Q: What surface does this nanobody cover on its target, a DUF4439 domain-containing protein from Nocardioides?

The target is: MSGADLASDRLADALQRVLATEHAAVWTFGSLGAATSQSATPELFARVGRAWEEHRDRRDRLHALLLDLGREPVGSEAAYTVPSPIGRPDDVERAAARVERAGTQAWAFLVASTTGGTRRWAAGVLTELAVSAVRFGAEPEPMPGAGDLLPR

The starting binder is: QWQLVESGGGLVQAGGSLRLSCTASGFTGTILLIGWYRQTAGNEREWVAFIDNNGDKNYADSVKGRFTISRDNAKNTVYLQMNSLKPEDTAVYYCATLVLILEGGPIIETYWGQGTPVTVSS

Folding the sequences together gives this model.
Amino acid sequence: MSGADLASDRLADALQRVLATEHAAVWTFGSLGAATSQSATPELFARVGRAWEEHRDRRDRLHALLLDLGREPVGSEAAYTVPSPIGRPDDVERAAARVERAGTQAWAFLVASTTGGTRRWAAGVLTELAVSAVRFGAEPEPMPGAGDLLPR
Amino acid sequence: QWQLVESGGGLVQAGGSLRLSCTASGFTGTILLIGWYRQTAGNEREWVAFIDNNGDKNYADSVKGRFTISRDNAKNTVYLQMNSLKPEDTAVYYCATLVLILEGGPIIETYWGQGTPVTVSS
């Protein structure tokens, strides 16, 4: 197996990992939106909605990238476990921040596995996930890079 | 050589104003956000305001309309103008930043200042 084949397999693996996390994020933010009152908390409702759109857009782009590589994109599960509880605005914020952070390791691995425009895009997503978690009320925290996923 | 240098804290009467500043120096990477958290004795630290690299500003509900965050691009400094201060604003105020470092692999790091005390007397 050539080095080019191994590099392509690593890229496809990285794309599939982030796609899987984006499927879960799209589903989860949909559920958080349903649990958020537009009238009582309009800013939170809008923020959750924008996060849903961002995750949907990432999912769609990852799907297209995998098709361009001749790979079958991983599908979504039929359902996911909604973080619990989510009955109060504070619960929604904590769950949203958790979802934004859950994907950072996979996105960091994609950054490490790519060059050029795809790397720049993936670094931008990693940035957006980190800032979004803070906007949902989390403290700024170190996020793991791709160190555990990178070959030595 | 990474530093966040805070200043501007002090004692002020209710209804008064203070301006906090935070200067970031020595960074190798991209500052994703910089802003302010505060902590009262015996309580968890809470966010107050932050500005990201695009200039988008975010405020906690408890300070909206009274506090203004701003940035001096030339000095790499962020200010928190605190007006109409209330006794419940009494806290140690911390500058915090989130930095993306791509050298050697992507990592996100946080840096905190030492804190500057603000006391608002009634």

A: It covers a largely hydrophobic helical face, including target Leu126, Ala130 and Val134 beside the charged Arg135, and the following loop around Pro140. Numbering is sequential along each chain, without an antibody scheme. All structures and binding effects here come from computation, not measurement. Each mutant is compared with the reference, the best design so far.

Q: Binder Leu100, in CDR3, grazes target Ala123, Leu126 and Thr127. Would Leu100 to Thr make the complex more or less stable?

A: Less stable, by prediction, with no reliable pose. Threonine may be too short and polar to cover that patch.

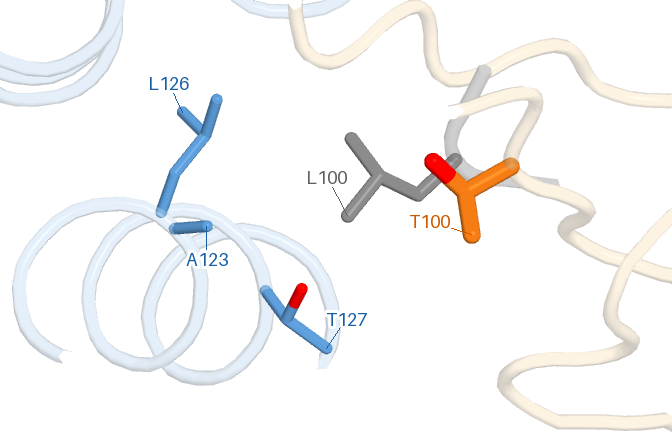
Leu100 to Thr beside target Ala123, Leu126 and Thr127, with the old side chain gray, the new one orange and target residues blue. In every panel, a dashed line is a polar contact in that particular model; the text counts only contacts that most of the models share.

Q: Binder Phe50, in CDR2, rests against target Val134 and Arg135. Is Phe50 to Thr tolerated?

A: No, predicted affinity falls. The new contacts are uncertain, but a small side chain probably cannot replace the ring's broad surface.

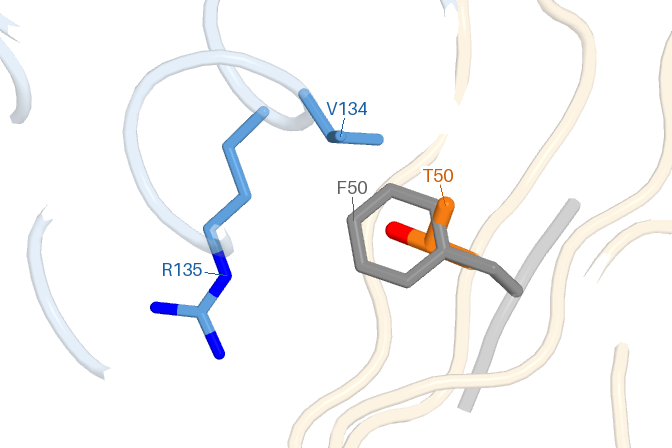
Phe50 to Thr beside target Val134 and Arg135.

Q: Binder Asp52 forms a salt bridge with target Arg135. Does Asp52 to Arg favour binding or disfavour it?

A: It disfavours modelled binding, and no clear pose emerges. The substitution presumably turns attraction into repulsion.

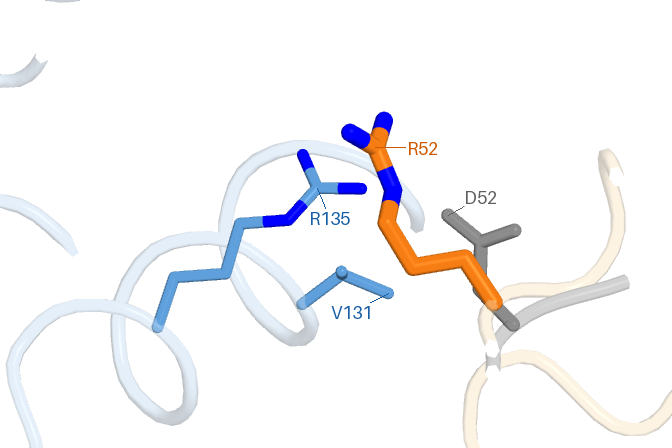
Asp52 to Arg, overlaid on the reference pose, with target Val131 and Arg135.

Q: Binder Ile107, in CDR3, brushes target Gly145. How would Ile107 to Thr affect the complex?

A: Predicted stability is about equal, so the reference stays. Threonine lightly meets target Met143 and Leu150. Binder Asn58 gains a hydrogen bond to target Arg135, perhaps offsetting losses along the target loop, including a salt bridge to Glu139.

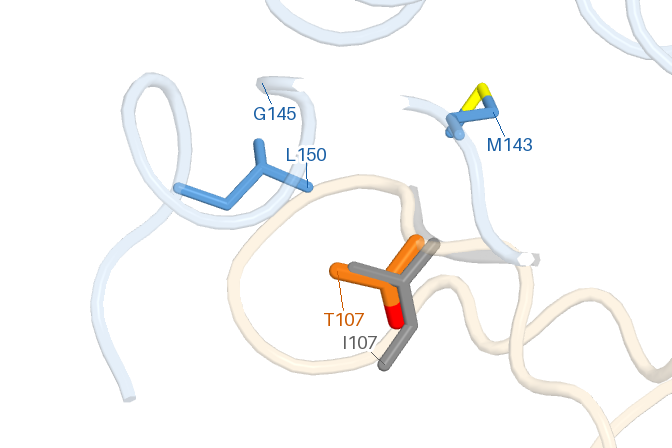
Ile107 to Thr beside target Met143, Gly145 and Leu150.

Q: Back at the binder ring covering target Val134 and Arg135, is Phe50 to Glu tolerated?

A: No, computed affinity drops sharply, without a dependable pose. Despite the nearby arginine, both substitutions here suggest a need for hydrophobic bulk.

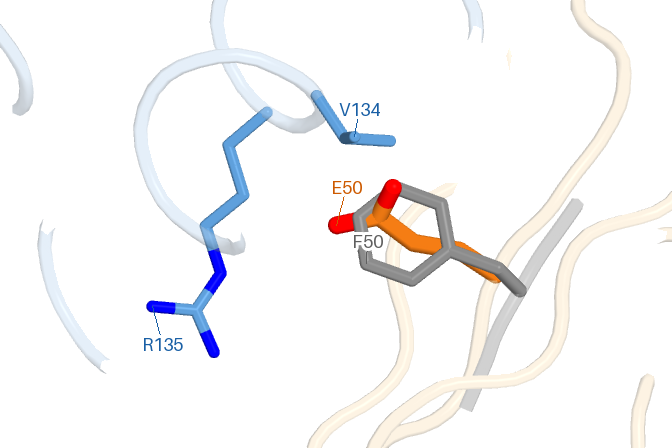
Phe50 to Glu, overlaid on the reference pose, with target Val134 and Arg135.

Q: Binder Leu32, in CDR1, lies against target Thr127. Does Leu32 to Asn favour binding?

A: It is predicted to disfavour it. The pose is unresolved, though a polar amide plausibly packs less well than leucine.

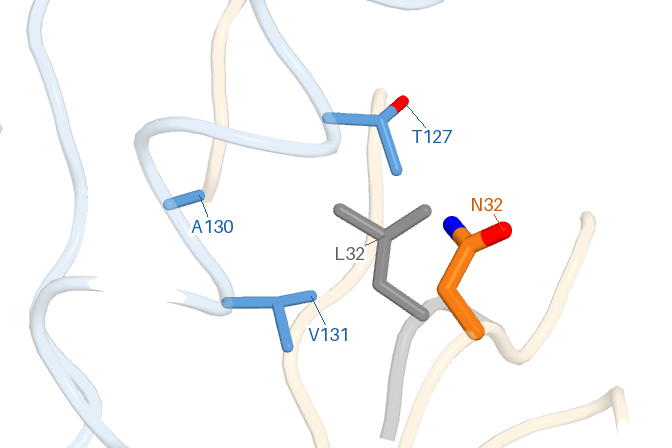
Leu32 to Asn, overlaid on the reference pose, with target Thr127, Ala130 and Val131.

Q: Binder Ile108, in CDR3, contacts target Leu126 and Met143, sharing a backbone hydrogen bond with the latter. Would Ile108 to Val make the complex more or less stable?

A: Far more stable in the prediction, and this mutant becomes the reference. Valine keeps Leu126 but releases Met143, and the pose shifts: binder Leu32 moves from target Thr127 to Leu126, and binder Leu33 from target Val134 to Ala130. The smaller side chain may let the whole binder settle better.

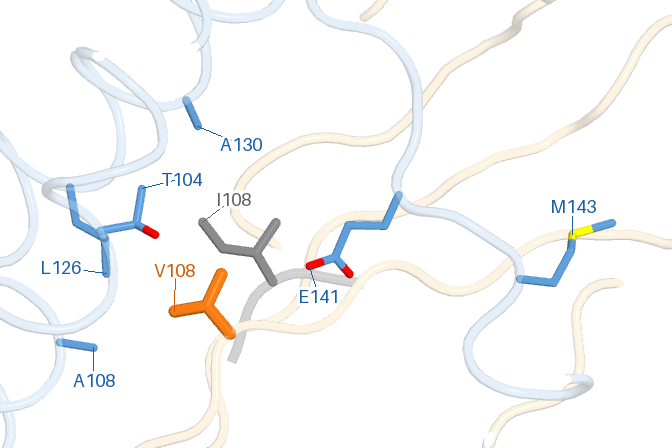
Ile108 to Val beside target Thr104, Leu126 and Met143.

Q: Binder Leu102, in CDR3, sits on target Val111 and Ala112. Is Leu102 to Phe tolerated?

A: No, expected affinity falls. Phenylalanine keeps both partners, while binder Glu44 loses contact with target Glu139. The contacts do not clearly explain the result.

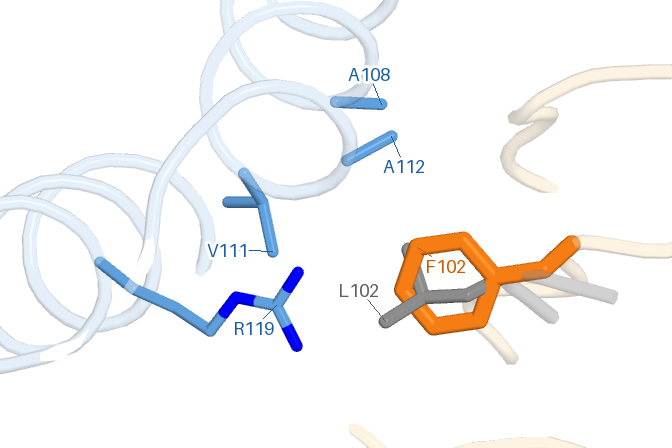
Leu102 to Phe beside target Val111 and Ala112.

Q: Binder Leu33, in CDR1, now nestles against target Ala130 and Val131. Does Leu33 to Lys favour binding or disfavour it?

A: It strongly disfavours predicted binding, leaving no trustworthy pose. Burying a charge against nonpolar residues is the likely cost.

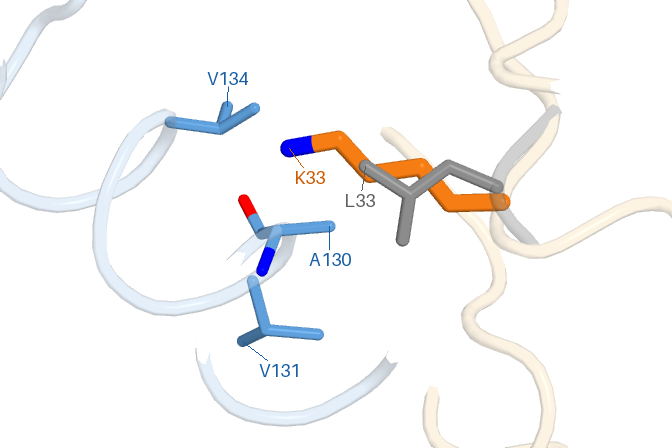
Leu33 to Lys, overlaid on the reference pose, with target Ala130, Val131 and Val134.

Q: From those same contacts, would Leu33 to Phe make the complex more or less stable?

A: Less stable, as modelled. The ring meets target Ala130 and Val134, and both it and binder Asp52 lose target Val131. Shape apparently matters alongside hydrophobicity.

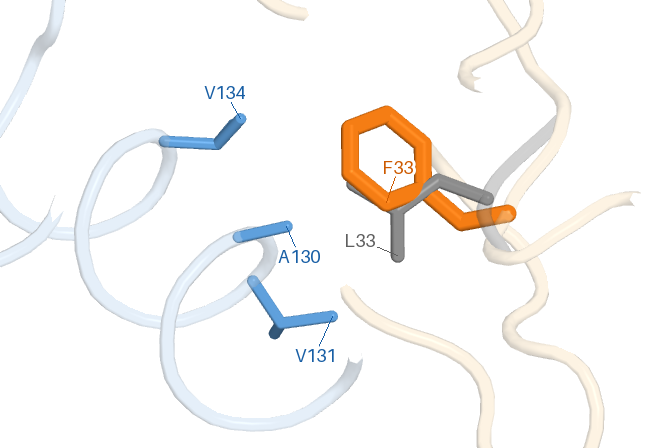
Leu33 to Phe beside target Ala130, Val131 and Val134.

Q: Binder Asn58, in CDR2, hydrogen-bonds to target Arg135. Is Asn58 to His tolerated?

A: Yes, and predicted affinity even improves, so His58 joins Val108 in the reference. Histidine only skims target Val131 and Arg135, without that hydrogen bond, so the contacts leave the gain unexplained.

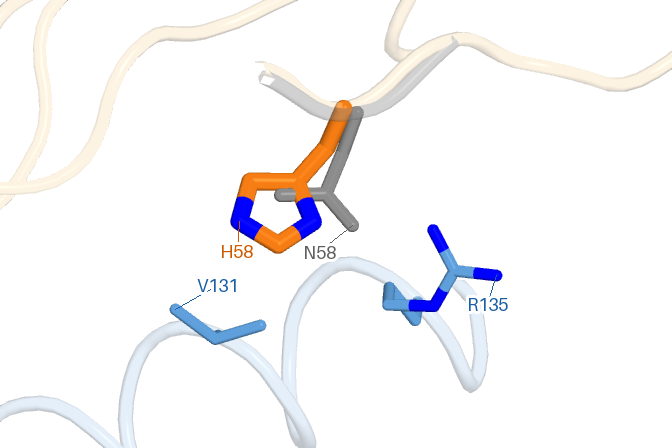
Asn58 to His beside target Val131 and Arg135.

Q: Binder Leu32 touches target Leu126, and binder Leu33 touches target Ala130. Do Leu32 to Asn and Leu33 to Tyr together favour binding?

A: They greatly disfavour computed binding, and the pose is uncertain. Lost leucine packing would fit the earlier mutants, but neither substitution can take the blame alone.

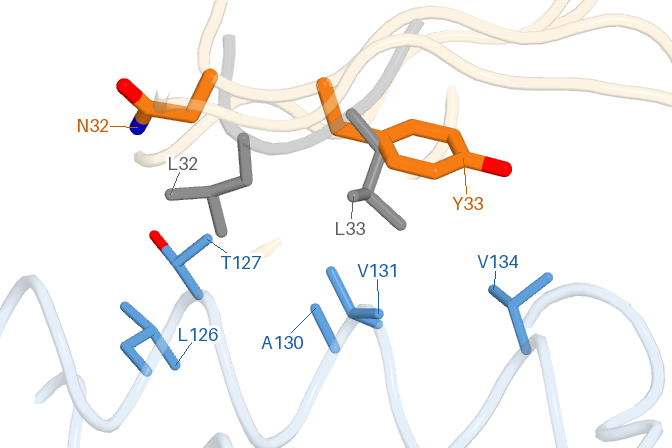
Leu32 to Asn and Leu33 to Tyr, overlaid on the reference pose, with target Leu126, Ala130 and Val134.

Q: Binder Tyr59 just reaches target Arg135. Would Tyr59 to Phe change the complex's stability?

A: It is predicted to be about equally stable, and the reference stays. The pose shifts, but the glancing contact persists, suggesting the hydroxyl contributes little.

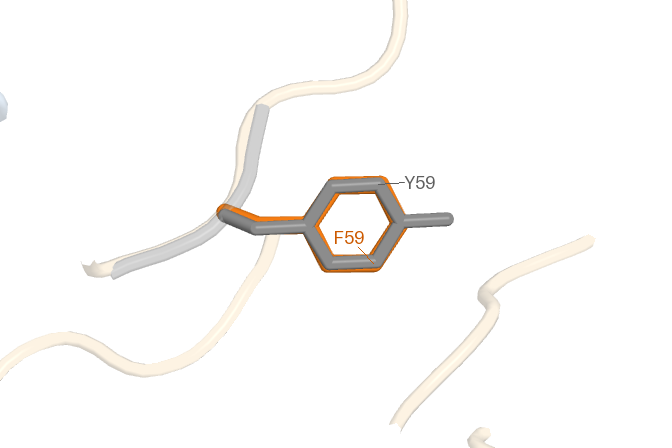
Tyr59 to Phe, with no target residue close enough to draw.

Q: Binder His58 skims target Val131 and Arg135, while binder Glu109 has no steady partner. Are His58 to Arg and Glu109 to His tolerated together?

A: No, modelled affinity falls steeply, with no convincing pose. Arginine may be repelled by target Arg135, although the two effects cannot be separated.

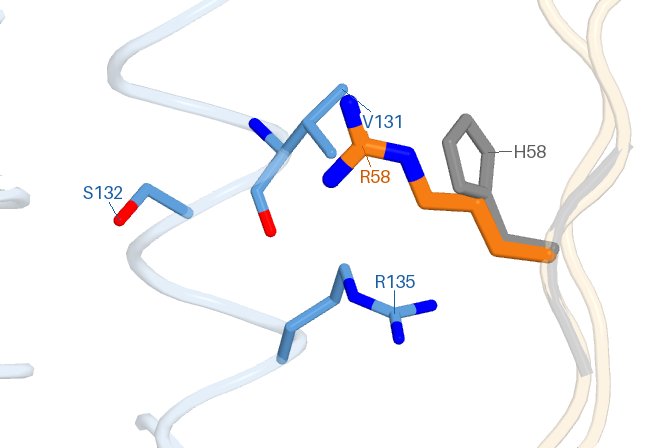
His58 to Arg, overlaid on the reference pose, with target Val131, Ser132 and Arg135.

Q: Binder Leu102 still covers target Val111 and Ala112. Does Leu102 to Ile favour binding or disfavour it?

A: Neither, the prediction suggests, so leucine stays. Isoleucine keeps only Ala112, while binder Val108 gains packing against target Leu126, possibly an even trade.

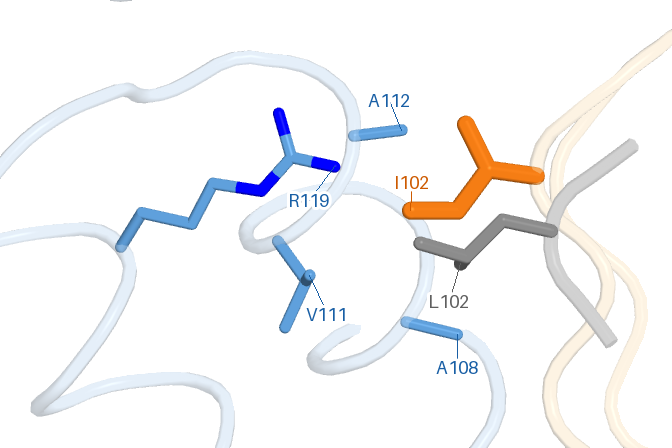
Leu102 to Ile beside target Val111 and Ala112.

Q: In CDR3, binder Leu98 grazes target Ala130, and binder Ile107 now lacks a steady contact. Would Leu98 to Ile with Ile107 to Ser make the complex more or less stable?

A: More stable, by prediction, and both enter the reference. Ile98 brushes target Val134, and Ser107 brushes target Gln105 and Ala108. Binder Leu33 gains target Val131 and Val134, and binder Val108 gains target Thr104, while binder Leu102 loses target Val111. The benefit may come from neighbours repacking, and cannot be assigned to either substitution.

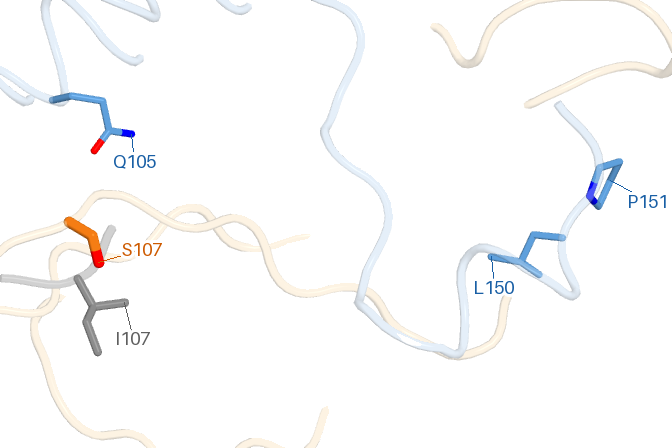
Ile107 to Ser beside target Gln105, Leu150 and Pro151.

Q: Which design ranks best overall?

A: The one carrying Asn58 to His, Leu98 to Ile, Ile107 to Ser and Ile108 to Val. Its predicted binding is far better than the starting binder's, and its interface is confidently modelled.

Its sequence is: QWQLVESGGGLVQAGGSLRLSCTASGFTGTILLIGWYRQTAGNEREWVAFIDNNGDKHYADSVKGRFTISRDNAKNTVYLQMNSLKPEDTAVYYCATIVLILEGGPSVETYWGQGTPVTVSS

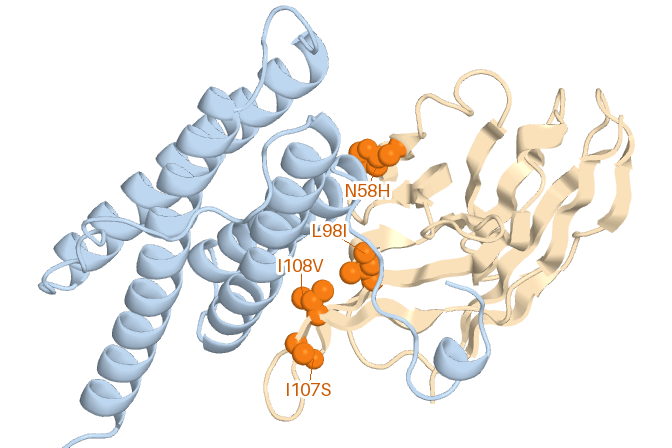
The whole final complex, with the target pale blue, the binder pale orange and side chains that differ from the start as orange spheres.

Q: What does this target want from a binder?

A: The predictions favour well-fitted hydrophobic side chains across its helices. Binder Leu32, Leu100 and Val108 gather on target Leu126, with valine much preferred to isoleucine at 108. Binder Leu33 covers target Ala130, Val131 and Val134, and the binder's aromatic Trp47 and Phe50 also meet Val134. Binder Pro106 and Leu102 cover target Ala112, with isoleucine acceptable at 102, while framework Tyr37, Arg45 and Trp112 lie against the target loop at Pro140.

Near target Val131 and Arg135, the predictions favour aspartate over arginine at binder position 52 and histidine over asparagine at 58. They also favour binder Ile98 and Ser107 as a pair. They disfavour positive charge near target Arg135, polar or charged replacements at binder positions 32, 33, 50 and 100, and bulky rings at 33 and 102.